User: What surface does this nanobody cover on its target, a bacterial thioredoxin-dependent peroxiredoxin?

Target: MLNQKIREVIAQFRRELPPELSALIEQGAGEISALDISERALGAGAIAPVFSLANQNGQPRTLADYLARGPVVLTFYRGIWCPYCNLQIHEYAQRLDEIRSAGAQLVALSPEKPQAMEIYLANGVDESLLAGAPENVPFDILHDERNAVARAFGLVFTLPESHRRLLSMLKVDVVAANGDDSFAFPDPATYVIAPNGVIAWAFVPNNYRRRAEVEHIIKAVHGLVA

Starting nanobody: QVQLVESGGGLVQAGGSLRLSCAASGFVFRSHFMHWYRQAPGKEREWVAAIGGGGGRGHYADSVKGRFTISRDNAKNTVYLQMNSLKPEDTAVYYCNVKDPKKILGGEQYWGQGTQVTVSA

A model of the two together, with the target as the first chain:
Amino acid sequence: MLNQKIREVIAQFRRELPPELSALIEQGAGEISALDISERALGAGAIAPVFSLANQNGQPRTLADYLARGPVVLTFYRGIWCPYCNLQIHEYAQRLDEIRSAGAQLVALSPEKPQAMEIYLANGVDESLLAGAPENVPFDILHDERNAVARAFGLVFTLPESHRRLLSMLKVDVVAANGDDSFAFPDPATYVIAPNGVIAWAFVPNNYRRRAEVEHIIKAVHGLVA
Amino acid sequence: QVQLVESGGGLVQAGGSLRLSCAASGFVFRSHFMHWYRQAPGKEREWVAAIGGGGGRGHYADSVKGRFTISRDNAKNTVYLQMNSLKPEDTAVYYCNVKDPKKILGGEQYWGQGTQVTVSA
């Protein structure tokens, strides 16, 4: 299960990271949780905001084009520097056939430029963060420039100072990689959107170290009236 | 300890090609990103390319993308930089680099001695 793998990584970090880094992680996790993003984000019953964005290959994609092929699983993620995002994307890639067999298309949104990996490497990032970064992802990753779509879903928050310091110490240049100096990021929410454009199911964690399980996504897709 | 030894530099005319090699020792080579950097006279050292331990796709600075190809041979503990369509602007000392594999923060970088590439007009 994905969240069990995430809990194992959390436990490993608590054992192995320098106390200063661990303290910054936990302080910011508490501050993010206190924002109560789940209370203001779009939920089940809302109409999904439309979008037209480029995928990782520069090809334009619209929500309408996806919905013409069936329900859409739409997941927001913070970036390739985030180990929990990388675990999630790998899990979804491995289980993509299950999601597609249920009748849904999977698409991910991120504020990162398509060249984020090169930007991070050029700027001397702590490469231990990138070891799990997905390469050749078998579904579309759309560039949500300046978090415009995430903001329309009510998912955007400003990264707390503790996490900005953490990223600085790890040389994660999100300003360059996102082309945006606001430190705005999406909550790592996952939505199931029915073909009529209505959100049928939403997972909006206040704890950014939790992610939607494929089993729950598939159950939500199966719950749709064809 | 960690040792990186570059070779393959030289003088070449614009439009020509060179292949650089970097022999690595003193660490578990296949577990780490390997990098090429370069430093032109009077300029700061700049990142050129990187490749992950598994030998997947190469990553490149915009200035060299499409002209340079990074690769690695994990059996020989060697990373390569194939440089095609060379320009006078590519003239620099080229360095092989690996980040300290045992630290999450503030780890040392290890550098080779460098190999000179000179591209004449």

Model: A patch of helices and loops, mixing hydrophobic and acidic side chains. Numbering each chain sequentially, binder Phe33, His35, Trp47, Arg57 and His59 gather around target Glu118, Leu121 and Glu127, while CDR3 reaches target Leu17, Leu21, Met169 and Leu170. All structures and outcomes here are computed predictions about the interface, not measurements. Each variant is compared with the incumbent, the best design so far.

User: In CDR3, Ile104 touches target Leu17 and Gly106 has no steady contact. Is I104K with G106L an upgrade?

Model: Yes, a predicted upgrade, and the new incumbent. Lys104 lies against target Ser128, and Leu106 grazes Asp126. These modest contacts don't explain the gain or single out either edit.

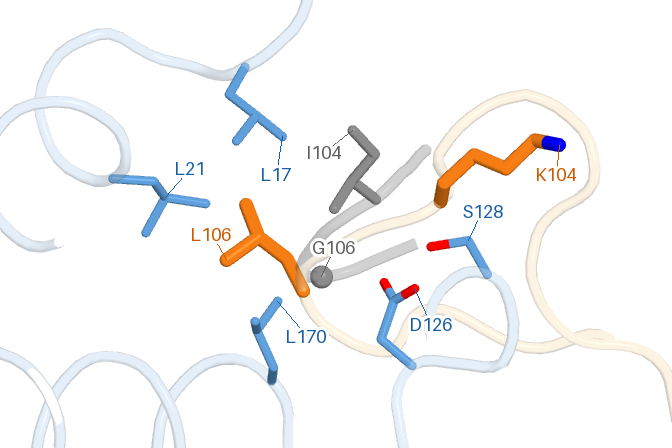
I104K and G106L near target Leu17, Asp126 and Ser128, with old side chains gray, new ones orange and target residues blue. Here and below, any dashes link polar atoms that lie close in one sampled model; a bond that most other predictions lack is treated as absent in the text.

User: CDR1's Phe33 rests on target Leu121 and Glu127. Which way does F33L move binding?

Model: Downward, in the prediction. Leu33 keeps Glu127 but loses Leu121, suggesting that the broader aromatic ring is needed to span both.

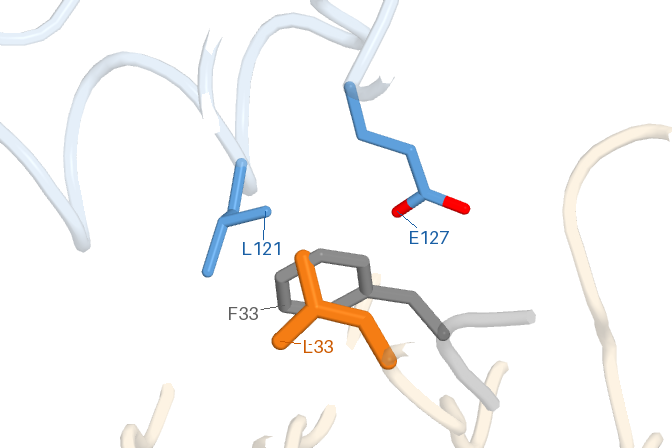
F33L beside target Leu121 and Glu127.

User: CDR2's Gly52 has no steady contact. True or false: G52R would favor binding.

Model: True, as modelled, and it joins the incumbent. Arg52 forms a salt bridge with target Glu135 and hydrogen-bonds to the backbone of Ala131 and Ala133. Its long, positive side chain seems well matched to this acidic loop's exposed carbonyls.

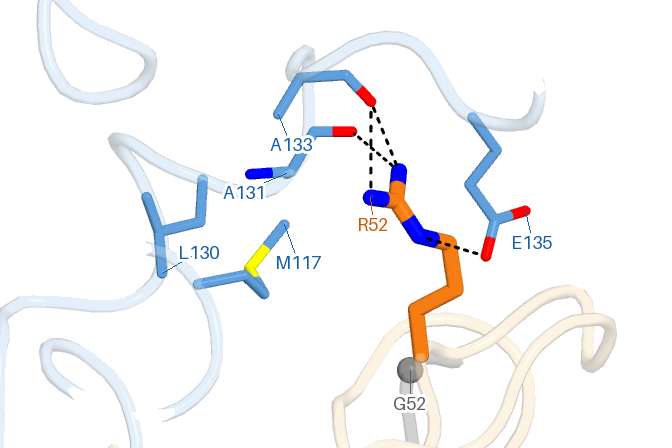
G52R with target Ala131, Ala133 and Glu135.

User: Arg52 holds that loop, while CDR3's Lys103 has no lasting contact. Is binding lower or higher after R52E and K103R?

Model: Predicted to be lower. Glu52 merely brushes target Met117, and Arg103 finds no partner. Losing the loop contacts is the likely cost, though the edits come together.

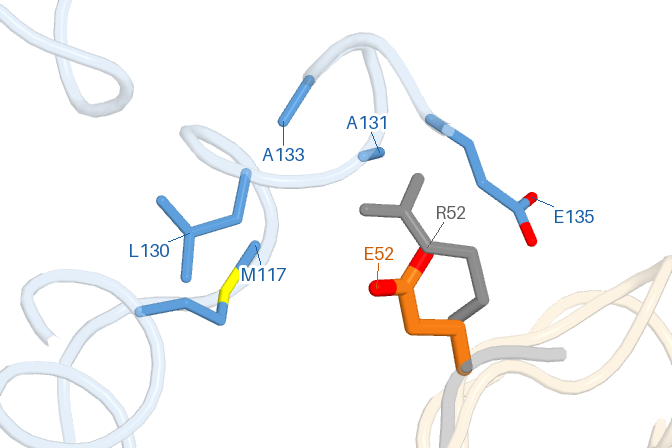
R52E near target Met117 and Glu135.

User: Is R52S with L105F an upgrade? Arg52 pairs with target Glu135, and CDR3's Leu105 touches Leu170.

Model: No, more of a predicted sidegrade, so the incumbent stays. Ser52 keeps only a hydrogen bond to Glu135, while Phe105 meets target Phe13, Leu17 and Ser128. Added hydrophobic packing may offset the looser hold on the loop.

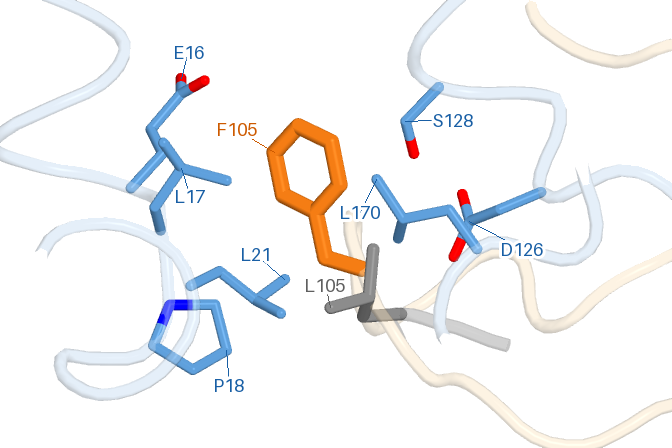
L105F among target Leu17, Ser128 and Leu170.

User: Phe33 now touches target Leu121, Glu127 and Leu130, and CDR3's Lys99 salt-bridges Glu127. Where do F33R and K99W take binding?

Model: Steeply downward, by prediction. Arg33 takes over the salt bridge but leaves Leu121, and Trp99 lies along target Val125, Asp126 and Glu127. Charge pairing apparently cannot make up for lost packing, added bulk, or both.

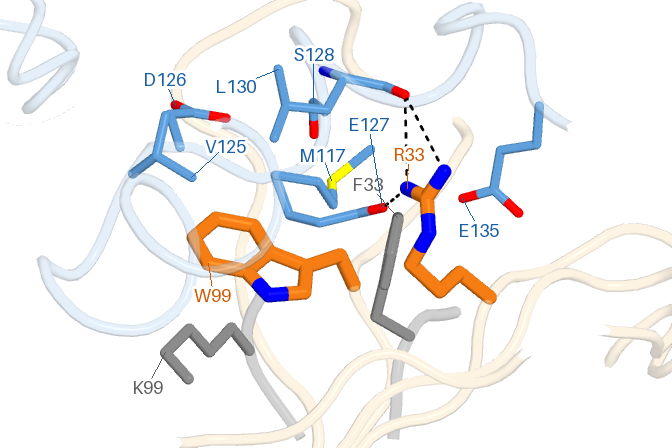
F33R and K99W around target Val125, Asp126 and Glu127.

User: Arg52 and Lys99 pair with target Glu135 and Glu127, respectively. True or false: R52N with K99Y would favor binding.

Model: False; it is expected to disfavor binding strongly. Asn52 only skims the loop, and Tyr99 hydrogen-bonds to the backbone of target Gly124 and Val125. Removing both positive charges probably suits this acidic surface poorly.

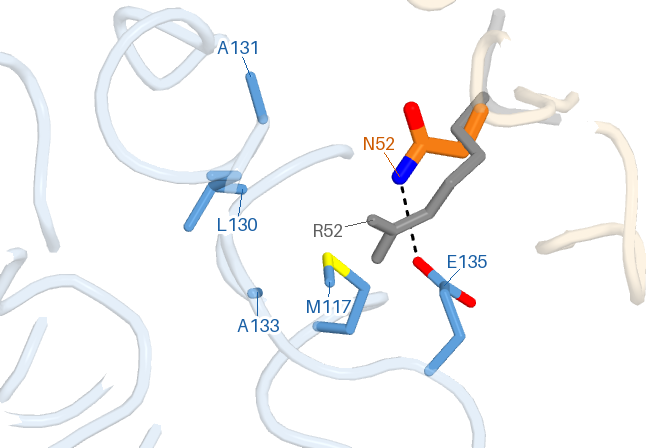
R52N near target Leu130, Ala131 and Glu135.

User: Leu106 now contacts target Leu170, and its backbone hydrogen-bonds to Asp126. Is binding lower or higher after L106H?

Model: Neither; predicted binding is essentially the same, and the incumbent stays. His106 has no steady contact, so the leucine's contacts may contribute little here.

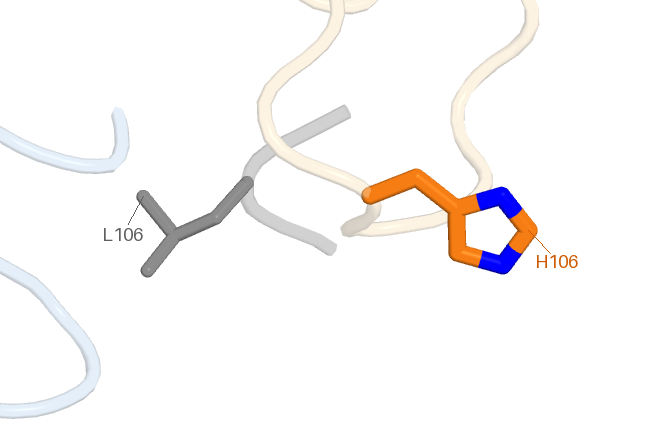
L106H with the old binder overlaid on the new pose, and no target residue near enough to draw.

User: Phe33 covers target Leu121, Glu127 and Leu130, and Arg52 holds the Glu135 loop. Is F33Y with R52F an upgrade?

Model: No, a predicted downgrade. Tyr33 preserves the packing and adds a hydrogen bond to Glu135, but Phe52 loses touch with the target. That points toward position 52, without isolating it.

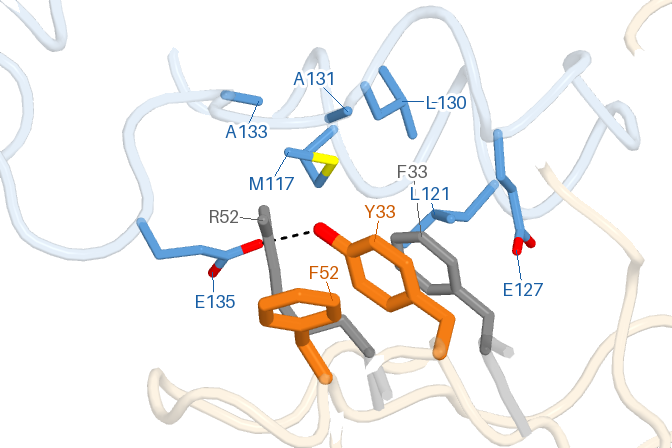
F33Y and R52F with target Leu121, Glu127 and Glu135.

User: In CDR2, Ala50 grazes target Leu121 and Gly56 grazes Glu135. Which direction does binding take with A50H and G56S?

Model: Sharply downward, as computed. His50 presses on Leu121 while binder Phe33 loses it, and Ser56 has no steady partner. Histidine may crowd out a better contact, though losing glycine's flexibility could also matter.

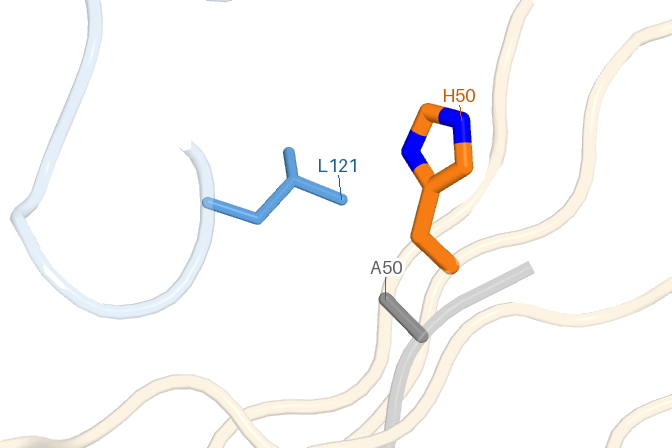
A50H beside target Leu121.

User: Ala50 sits at the edge of target Leu121, and Leu105 on Leu170. True or false: A50D with L105F would favor binding.

Model: False; predicted binding is far worse. Phe105 spreads across target Phe13, Leu17, Leu129 and Leu170, but Asp50 lands against Leu121 and close to Glu127. Burying an acid near another acid is the likeliest penalty.

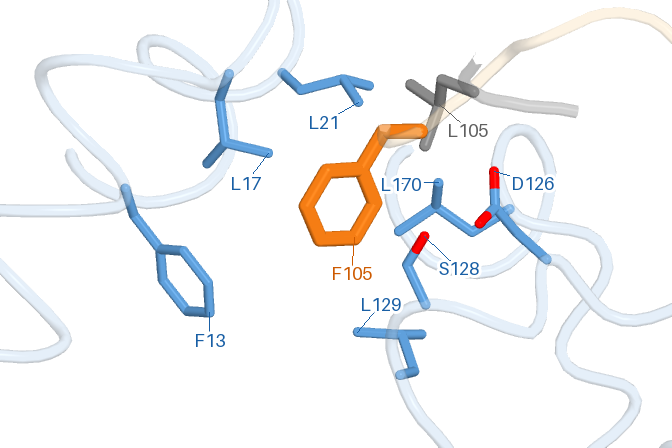
L105F among target Phe13, Leu17, Leu129 and Leu170.

User: CDR2's Arg57 now makes a backbone hydrogen bond with target Glu135. Is binding lower or higher after R57K?

Model: Neither, in the model, so Arg57 stays. Lys57 only brushes Glu135, and binder Lys99 loses its salt bridge to Glu127, suggesting that neither interaction is essential.

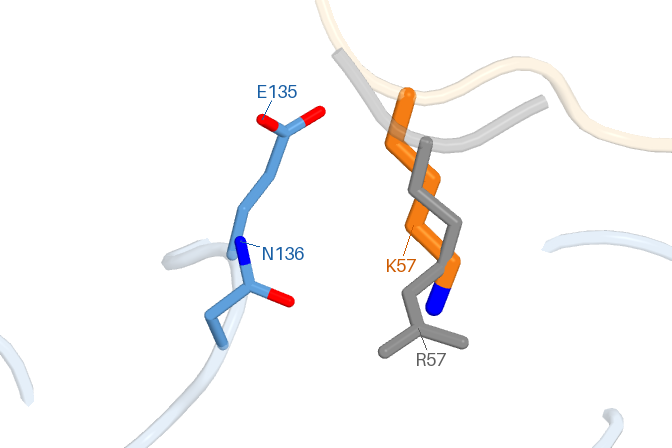
R57K near target Glu135 and Asn136.

User: Is R52T an upgrade, where arginine engages target Ala131, Ala133 and Glu135?

Model: No, a computed downgrade. Thr52 hydrogen-bonds to Glu135, but lacks the charge for a salt bridge and seems too short to reach the loop's backbone.

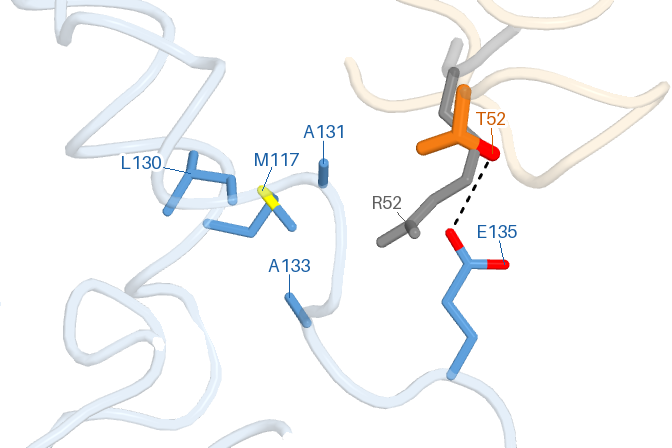
R52T with target Ala131, Ala133 and Glu135.

User: Ala50 skims target Leu121, and Arg52 pairs with Glu135. How do A50M and R52Y shift binding?

Model: Far downward, by prediction. Met50 contacts target Met117 and Leu121, and Tyr52 rests on Pro134 and Glu135 without a salt bridge. Binder Phe33 and His59 both lose Leu121, so crowding may compound the missing charge.

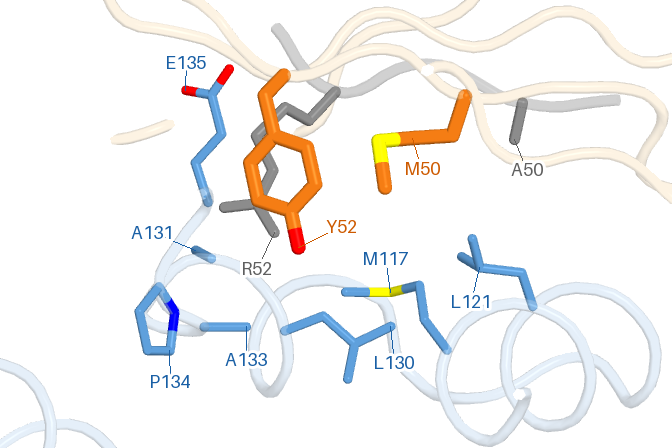
A50M and R52Y near target Met117, Leu121, Pro134 and Glu135.

User: CDR2's Gly55 grazes target Glu135, and Leu105 touches Leu170. True or false: G55S with L105F would favor binding.

Model: True, as predicted, making this the incumbent. Ser55 hydrogen-bonds to Glu135. Phe105 nestles against target Leu17, Leu129 and Leu170, and gains a backbone hydrogen bond with Ser128. Either edit could help, by securing the acidic loop or filling the leucine-rich patch.

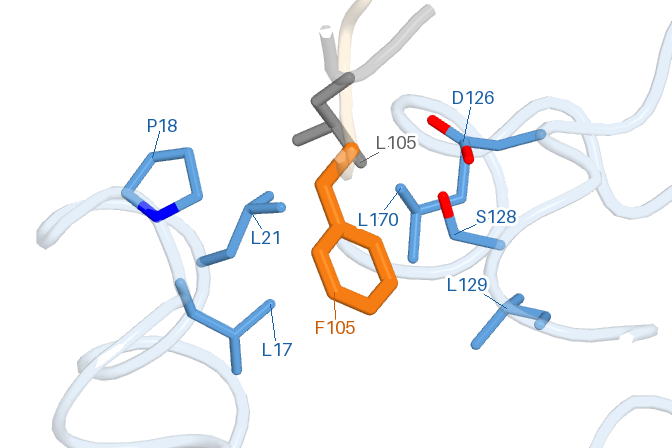
L105F with target Leu17, Ser128, Leu129 and Leu170.

User: Arg57 now lies against target Glu135, and Leu106 against Pro18, Leu21 and Met169. Is binding lower or higher after R57L and L106F?

Model: Lower, as modelled. Leu57 still touches Glu135, while Phe106 trades Pro18 for Leu170. The contacts change too little to explain this, though removing a positive charge beside Glu135 may hurt.

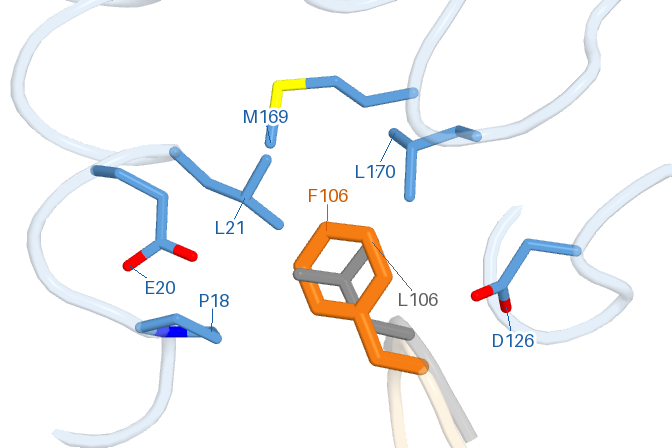
L106F among target Pro18, Leu21, Met169 and Leu170.

User: Which design is best overall?

Model: The one carrying G52R, G55S, I104K, L105F and G106L. It is predicted to bind far better than the start, with a confidently modelled interface.

Its sequence: QVQLVESGGGLVQAGGSLRLSCAASGFVFRSHFMHWYRQAPGKEREWVAAIRGGSGRGHYADSVKGRFTISRDNAKNTVYLQMNSLKPEDTAVYYCNVKDPKKKFLGEQYWGQGTQVTVSA

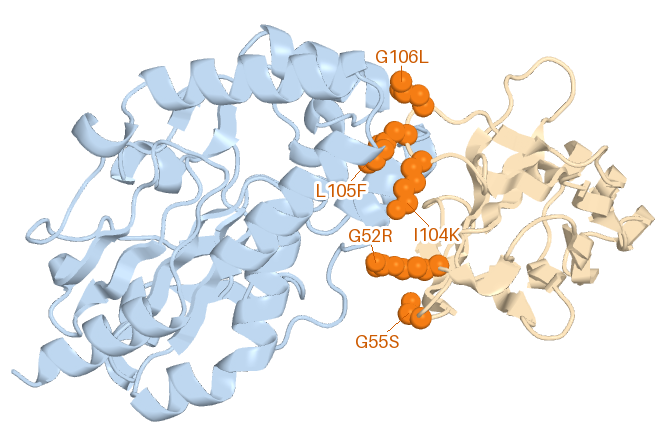
The final complex, with the target pale blue, the binder pale orange and side chains changed from the start as orange spheres.

User: What does this target want from a binder?

Model: The predictions favor positive and polar groups facing its acids, and hydrophobic ones facing its leucines. The clearest cases are binder Arg52, engaging target Glu135 and the nearby backbone, and an aromatic ring at binder position 33, spanning target Leu121 and Glu127. Binder His35, Trp47 and His59 support that core, though no edit tests them.

Support for Ser55 at target Glu135, Phe105 in the leucine patch, Leu106 beside it and Lys104, which ends up paired with target Glu16, comes only from paired edits.

The predictions argue against replacing Arg52 or shrinking Phe33. They also favor keeping Ala50 small and Lys99 in place: every variant with a larger or acidic residue at 50, or an aromatic at 99, fares far worse, although each carries a second edit.